Client: How does a binder grip a surface where acidic side chains lie among hydrophobic ones? Covering the greasy parts risks stripping water from the charges. That is the problem at this site on cyclic pyranopterin monophosphate synthase from Syntrophomonas wolfei.

The target sequence is: MNFTHINEQGYARMVDVSSKNDSERIAIAQAIVKMQPETMGKIRDGAIKKGDVLGVAQIAGIMGAKQTSALIPMCHPLNLTSVNLEFAFDEVNASIIIEAEVKTTGKTGVEMEAITAVSVAALTIYDMSKAVDRWMEITDIKLLEKSGGKSGHLVRD

My starting nanobody is: AVQLQASGGGFVQPGGSLRLSCAASGFTSRIYFMGWFRQAPGKEREFVSAILDATDSTYYADSVKGRFTISRDNSKNTVYLQMNSLRAEDTATYYCARNRAYTADEYRNPDEYTVWGQGTQVTVSS

Here is the predicted structure of the unmutated complex.
């Protein structure tokens, strides 16, 4: 396997997808924000701000998915057909878990859009909570699942 | 559609053990709880145990801590409830359930679960 984002002279390139047919493409990604239990409690109860921290993070993640090609240089701009984020509290590990599902009909997958969505949502949780928890940790940014295209349906572990 | 199949119930003497299974199909999201609830005749369903799929974090009602263990197999298609040191008070119909979305307290509340399995009877008697 060779790197596809490098040309024969060793410079970066966008992968050529001109000959590919459109198909439905789906990707699911995850991120985790570790924090103090007290911080998680404040987010749950809405105590940090008048607005819902998770509501703002959801909107930010959707915006992040839409802006992926502006941030990740070799990604193709895509017309996304669906972006959905969900959140869970893990009380045992004092964490917020973020899951994003992104869909398109097109010539390339949406793995980077899903990963960017959870990353921007995680950054938003961090930013809105940092006054009460200075040392939160964003971890486990990873692709969980993809489907569509030549590789078919792939599921992590 | 998501379907749940609970099994493994039976009759057992006090101090005995049983293992319940809940087989699930159609799941794609990892951000959900699988929970066990029980209902004795004339009582409301009560929380027993839950596991968060994404992290395998486990939760237990105080009445079963140290005696019951919830787990998943590697395929993520089946959740188990290992019940040890069974008591007469554990006699009930046991249900497995799944919720799709959650806040931190939702795993204890049966009203927050949208998919339920058929019950399996556990009877603990001399």
């Amino acid at each position: 396997m060779n790197f596809t984002h490098i040309n024969e002279q060793g410079y970066a390139r966008m992968v050529d997808v001109s000959s590919k047919n459109d198909s439905e493409r789906i990707a699911i990604a995850q991120a985790i924000v570790k924090m103090q239990p007290e911080t998680m409690g404040k987010i749950r109860d809405g105590a940090i701000k008048k607005g819902d921290v998770l509501g703002v993070a959801q909107i930010a993640g959707i915006m992040g998915a839409k802006q992926t090609s502006a941030l990740i240089p070799m990604c193709h701009p895509l017309n996304l057909t669906s972006v959905n984020l969900e959140f869970a509290f893990d009380e045992v590990n004092a964490s917020i878990i973020i899951e994003a599902e992104v869909k398109t009909t097109g010539k390339t997958g949406v793995e980077m859009e899903a990963i960017t969505a959870v990353s921007v949502a995680a950054l938003t949780i961090y930013d809105m909570s940092k006054a009460v928890d200075r040392w939160m940790e964003i971890t486990d940014i990873k692709l969980l699942e993809k489907s569509g295209g030549k590789s078919g349906h792939l599921v992590r572990d | 559609a998501v379907q749940l199949q609970a099994s493994g119930g039976g009759f057992v003497q006090p101090g005995g053990s049983l293992r319940l299974s809940c087989a699930a199909s159609g799941f794609t999201s990892r951000i959900y709880f699988m929970g066990w609830f029980r209902q004795a005749p004339g009582k409301e369903r009560e929380f027993v145990s839950a596991i968060l799929d994404a992290t395998d974090s486990t939760y237990y009602a105080d009445s079963v801590k140290g005696r019951f263990t919830i787990s998943r197999d590697n395929s993520k298609n089946t959740v188990y409830l290992q019940m040890n040191s069974l008591r007469a008070e554990d006699t009930a119909t046991y249900y497995c359930a799944r919720n799709r979305a959650y806040t931190a307290d939702e795993y204890r509340n049966p009203d927050e679960y949208t998919v339920w399995g058929q019950g399996t009877q556990v009877t603990v008697s001399s």

Consultant: All structures and binding effects here are computed, not measured. Numbering runs sequentially along each chain, with no antibody scheme. Initially, the binder's CDR1 lies against strands carrying target E86, A88, I97 and E99. CDR2 meets target D90 through N93, and CDR3 reaches target F89 and E91.

Client: Does the S29R+I31V+D105Q variant improve binding?

Consultant: No, predicted binding is neither better nor worse. Q105 replaces a like-charge encounter with target E91 with a hydrogen bond. However, R29 trades serine's hydrogen bond to target E99 for contact with target V155, and the smaller V31 covers less of the strands. Gains and losses may cancel.

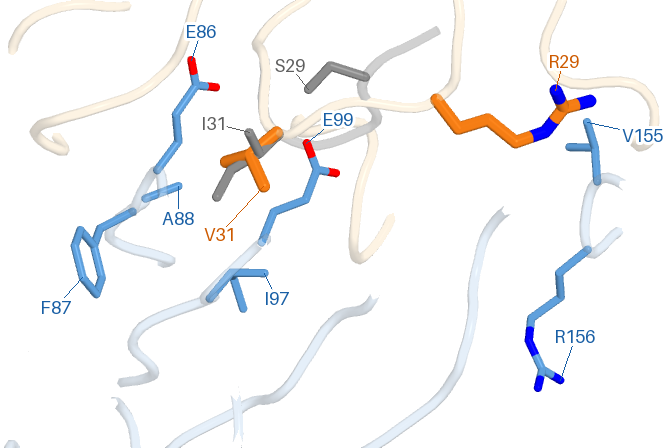
I31V and S29R near target A88, E99 and V155, with old side chains gray, new ones orange and target residues blue. Each close-up shows one of several predicted models, with close polar atoms joined by dashes; the text follows the consensus of the predictions, so the two can differ.

Client: Is binding preserved, improved or reduced following A104V?

Consultant: Preserved, in the prediction. This CDR3 alanine only grazes target R44 and F89. Valine rests against target F89 and E91, but the added contact brings no evident advantage.

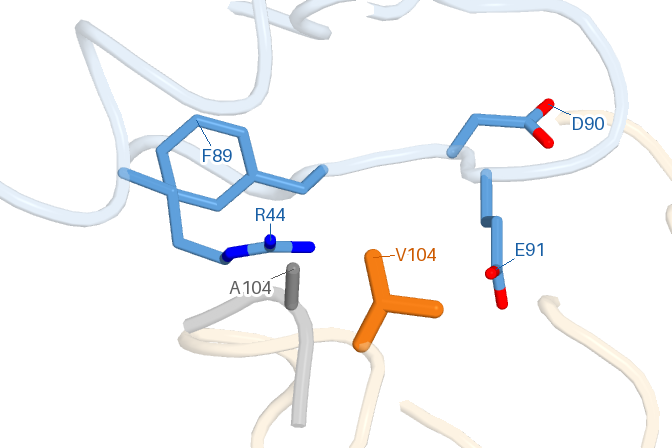
A104V beside target R44, F89 and E91.

Client: Is A104G beneficial, detrimental or neutral?

Consultant: Neutral, as modelled. Glycine skims target R44 and E91, and the pose shifts. Binder S29 gains contact with target L144, while binder I31 loses target E86 and A88. The alanine's methyl group seems dispensable.

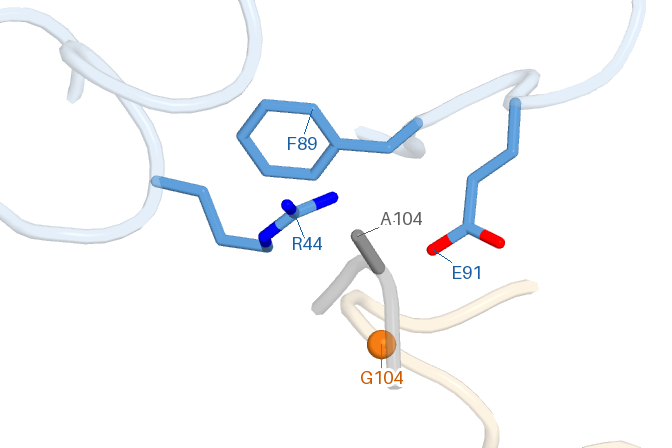
A104G with target R44, F89 and E91.

Client: Is Y102R an improvement?

Consultant: No, computed binding is about the same. The CDR3 tyrosine brushes target F87 through F89, and arginine brushes only the last of these. Elsewhere, binder D105's unfavorable approach to target E91 disappears, but so do CDR2 hydrogen bonds to target E91 and N93.

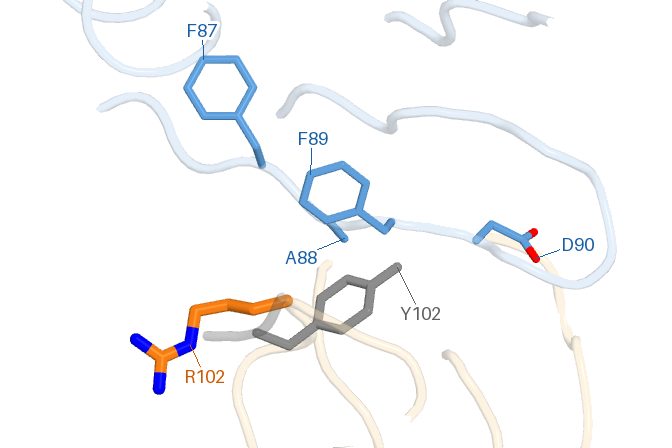
Y102R beside target F87, A88 and F89.

Client: What happens to binding with I31L+A104N+N109D?

Consultant: It is predicted to hold steady. L31 keeps isoleucine's partners, and position 109 has no lasting target contact either way. N104 adds hydrogen bonds to target R44 and E91, but binder Y59 and Y107 lose theirs to that glutamate, suggesting an even exchange.

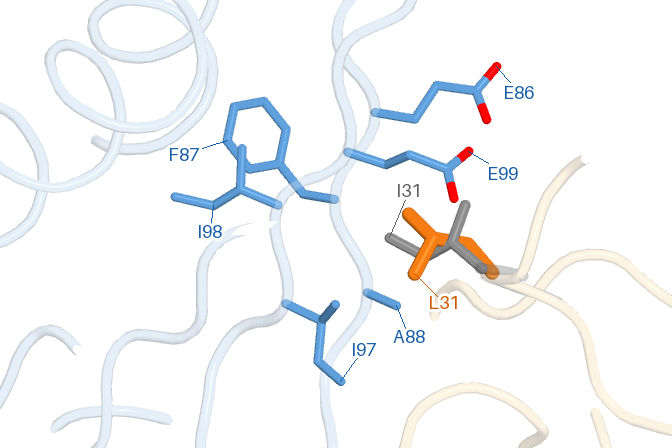
I31L among target E86, A88, I97 and E99.

Client: Which label fits T58L?

Consultant: Detrimental, by prediction. Either side chain at this CDR2 position hardly reaches target V92. Binder S57 and Y107 lose hydrogen bonds to target N93 and E91, respectively, so the cost may be indirect.

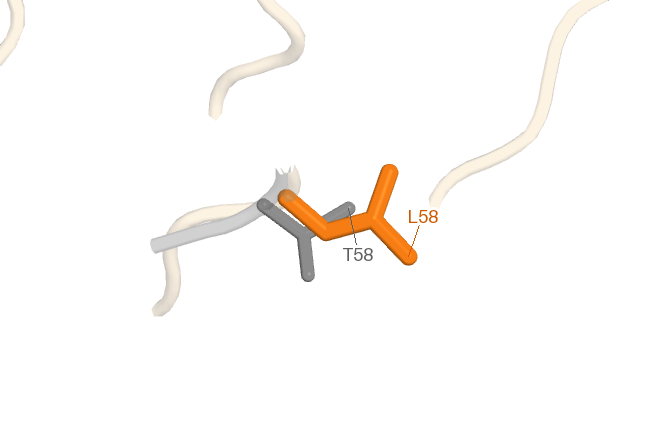
T58L, with no target residue close enough to draw.

Client: Does R30D improve binding?

Consultant: No, it is a predicted regression. Arginine contacts target L144 and hydrogen-bonds through its backbone to target E99. Aspartate loses both interactions and puts a negative charge near target E86 and E99, making repulsion a likely cause.

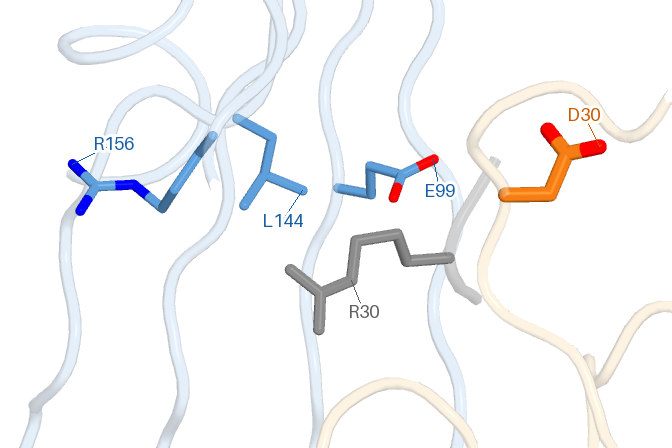
R30D near target E99, L144 and R156.

Client: Does S29R+I31V+Y102R preserve, improve or reduce binding?

Consultant: It slightly improves predicted binding and replaces the starting design as the current lead. R29 loses serine's hydrogen bond and sits loosely by target E99 and E101, while V31 retains isoleucine's partners. R102 hydrogen-bonds to target Q58 and pairs backbone to backbone with target F87. Added positive charge plausibly suits this acidic surface, but no single mutation can take the credit.

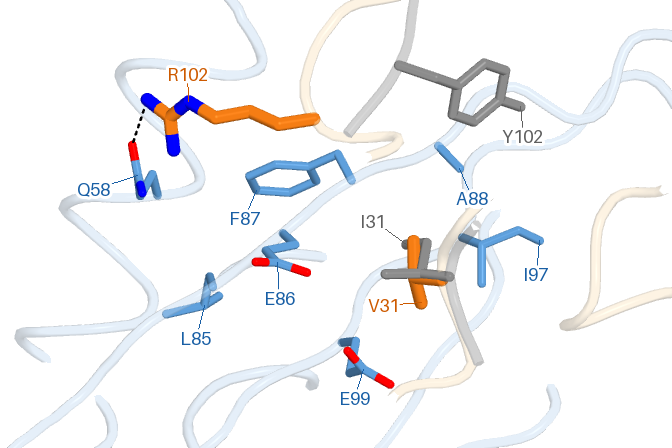
I31V and Y102R with target Q58, F87, I97 and E99.

Client: On that lead, how would you label R29I+R30M+D105W?

Consultant: Strongly detrimental, in the prediction. The lead has R29 near target acids, R30 bonded to target E99 and R156, and D105 against target R44. The variant cannot be placed reliably, so its contacts cannot tell us which mutation is responsible.

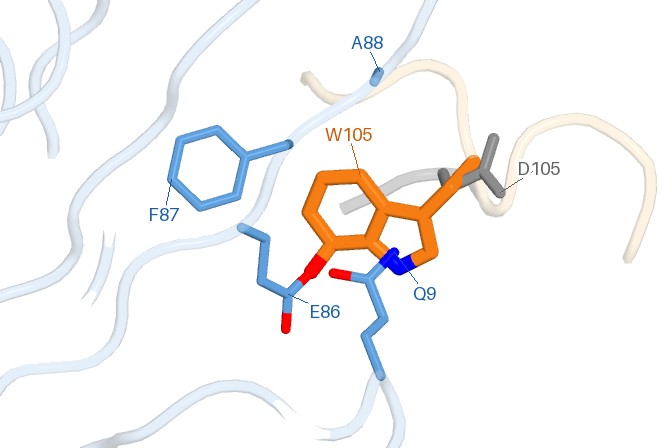
D105W near target Q9, E86 and F87, with the old binder laid onto the new pose.

Client: Does R102L bring an improvement?

Consultant: No, modelled binding stays level. Leucine gives up the bonds to target Q58 and F87, while binder Y32 gains one to target E86. Arginine's particular contacts appear replaceable.

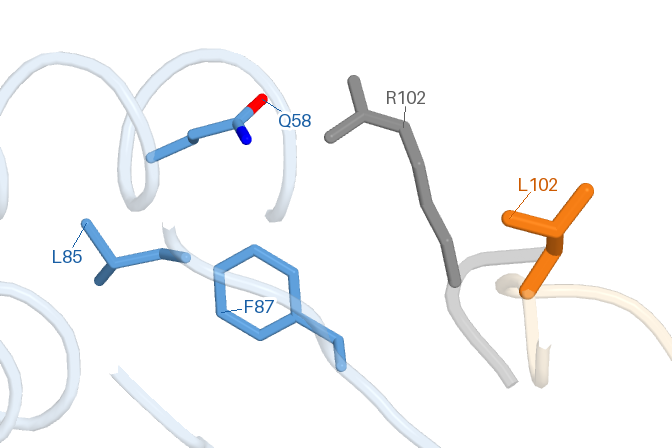
R102L beside target Q58, L85 and F87.

Client: How does binding fare after A101M?

Consultant: It is predicted to fall. This CDR3 alanine touches target A88, and methionine also reaches target F87, I97 and I98. But the pose shifts, and binder R30 and V31 lose interactions with target E99. The extra bulk may dislodge CDR1.

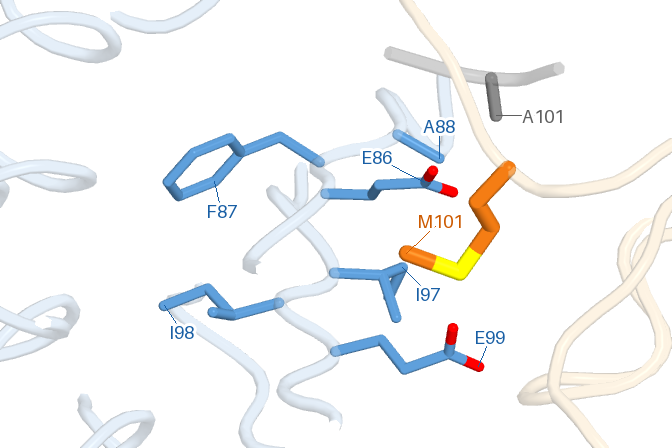
A101M among target F87, A88, I97 and I98.

Client: Is R30M beneficial, detrimental or neutral?

Consultant: Neutral, as computed. Methionine drops arginine's hydrogen bonds and lies against target E86 and E99. Binder R29 takes over the contacts with target L144 and R156, which may compensate. Position 30 thus tolerates an uncharged residue in this lead.

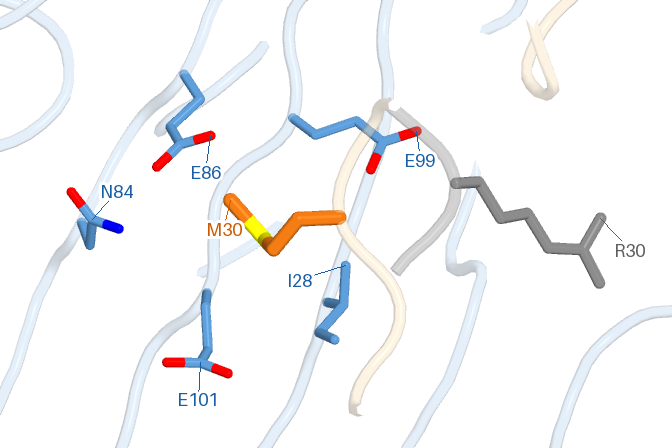
R30M near target E86 and E99, with the old binder laid onto the new pose.

Client: Is T58M an improvement?

Consultant: No, predicted binding weakens. Like threonine, methionine only grazes target V92, and binder R102 loses its backbone bond to target F87. Since leucine also costs something here, the β-branched threonine may help shape CDR2.

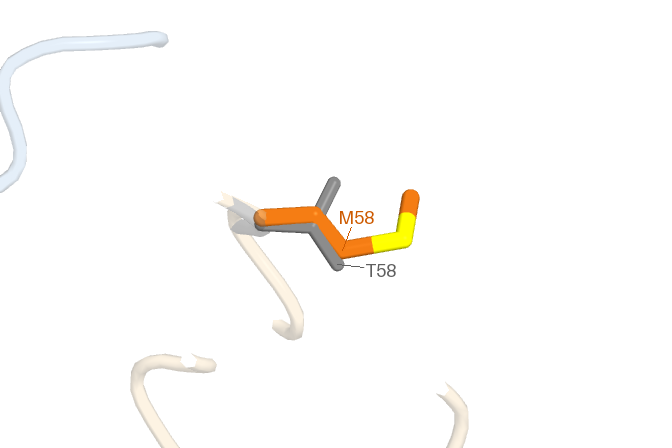
T58M, with no target residue near enough to show.

Client: Is binding preserved, improved or reduced with A54F?

Consultant: Greatly reduced, by prediction. This CDR2 alanine sits against target I97, and with phenylalanine no dependable binding arrangement emerges. The ring probably needs more room than the site offers.

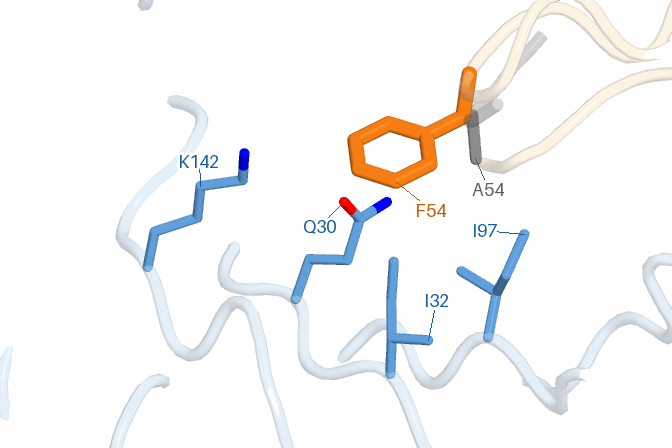
A54F with target Q30, I32, I97 and K142.

Client: What is your label for L52H+Y59I+A104F?

Consultant: Strongly detrimental, as modelled. H52 keeps leucine's contact with target D90, and F104 spreads from target F89 onto neighbors including target M40 and R44. But I59 loses tyrosine's hold on target E91 and V92, the pose shifts, and CDR1 loses contacts with target E99. The individual effects cannot be separated.

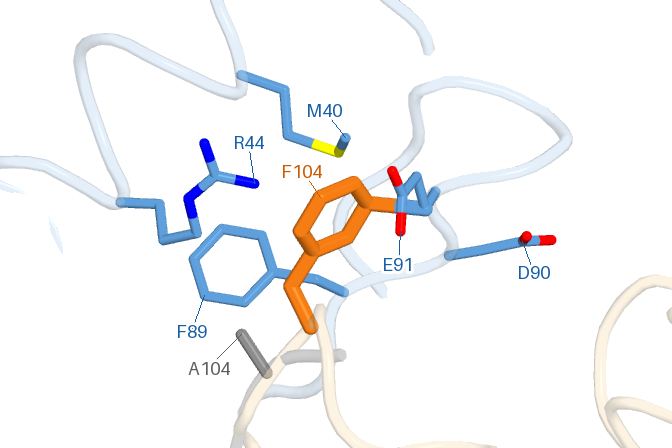
A104F near target M40, R44 and F89, with the old binder laid onto the new pose.

Client: Does Y59F improve binding?

Consultant: No, a regression is predicted. The ring still meets target V92, but without the hydroxyl it cannot hydrogen-bond to the backbone of target E91. That bond probably helps secure CDR2.

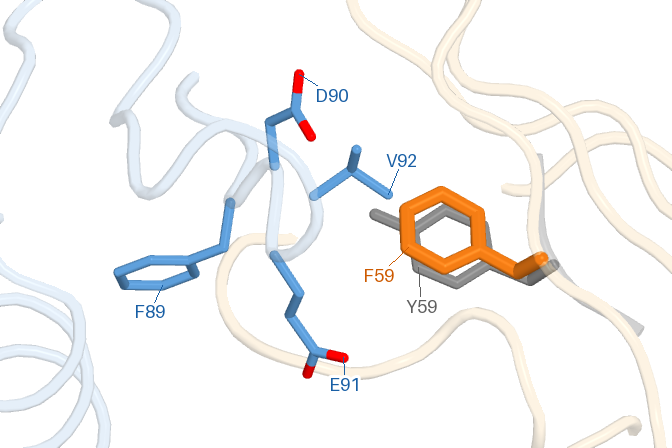
Y59F beside target D90, E91 and V92.

Client: What does Y113D do to binding?

Consultant: It greatly improves predicted binding, and this variant becomes the current lead. Neither residue at this CDR3 position makes sustained contact with the target, so direct contacts do not explain it. Binder R102 switches its backbone pairing from target F87 to F89, binder T103 gains target R44, and binder R29 gains target L144. CDR3 may be settling differently.

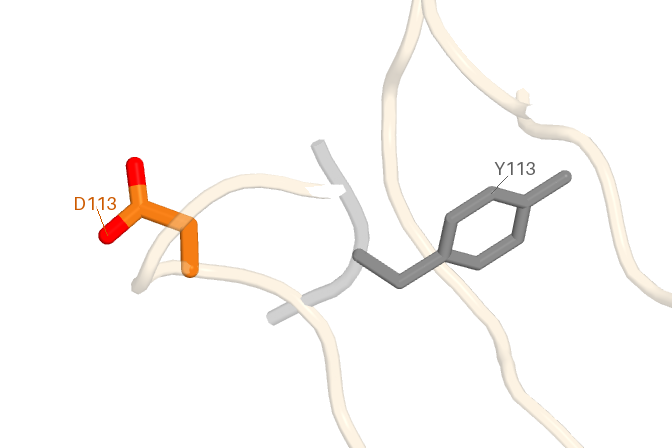
Y113D, with the old binder laid onto the new pose and no target residue close enough to draw.

Client: How would you classify the reversion R29S?

Consultant: Probably detrimental, though the prediction leaves doubt. Serine exchanges arginine's contact with target L144 for hydrogen bonds to target E86 and E99. A positive charge near these acids may be worth more than those bonds.

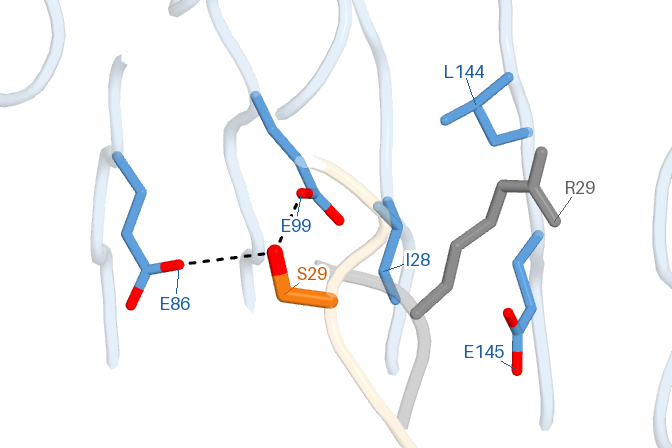
R29S among target E86, E99 and L144.

Client: Does A104I represent an improvement?

Consultant: Yes, a slight predicted improvement, making this the current lead. Alanine's backbone hydrogen bond to target E91 gives way to a glancing contact, and binder R29 leaves target L144. These changes do not account for the gain.

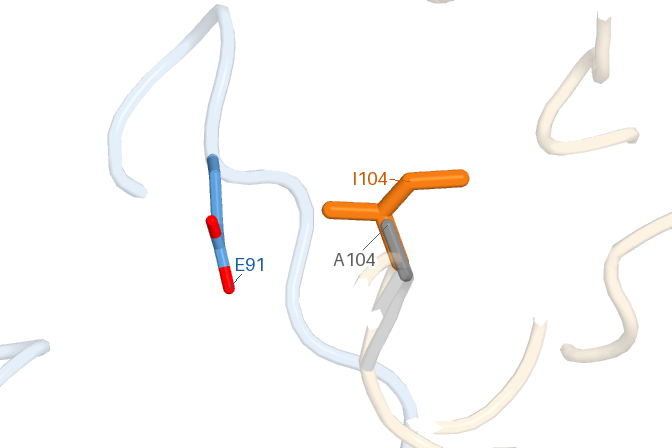
A104I beside target E91.

Client: Which design comes out best overall?

Consultant: The one carrying S29R+I31V+Y102R+A104I+Y113D. It is predicted to bind far better than the start, with a confidently modelled interface, and Y113D supplies the largest step.

Its sequence is: AVQLQASGGGFVQPGGSLRLSCAASGFTRRVYFMGWFRQAPGKEREFVSAILDATDSTYYADSVKGRFTISRDNSKNTVYLQMNSLRAEDTATYYCARNRARTIDEYRNPDEDTVWGQGTQVTVSS

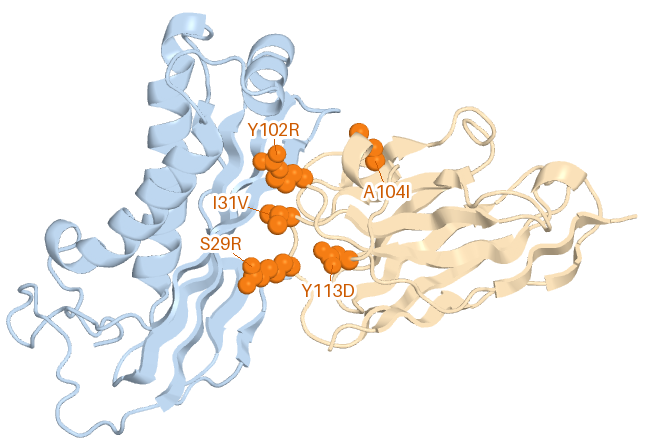
The whole final complex, with the target pale blue, the binder pale orange and side chains that differ from the start as orange spheres.

Client: So what does this target want from a binder?

Consultant: In CDR1, the predictions favor positive charge beside a modest hydrophobic group. In the final complex, binder R29 forms salt bridges with target E86, E99 and E101, while binder V31 covers target A88 and I97. Binder R30 bonds to target E99 and R156, although methionine is tolerated there alongside R29.

In CDR2, they favor a close fit and hydroxyl groups. Binder L52 rests on target D90 and the small A54 on target I97. Binder T55 and S57 hydrogen-bond to target D90, and binder Y59 to the backbone of target E91.

In CDR3, binder R102 pairs its backbone with target F89, and binder T103 lies against target R44 and F89. Position 104 accepts varied side chains, with a slight edge for isoleucine. Aspartate is much preferred to tyrosine at 113, apparently for indirect reasons.

On the binder, the predictions argue against an acid at 30, extra bulk at 54 or 101, leucine or methionine at 58, and removing the hydroxyl at 59.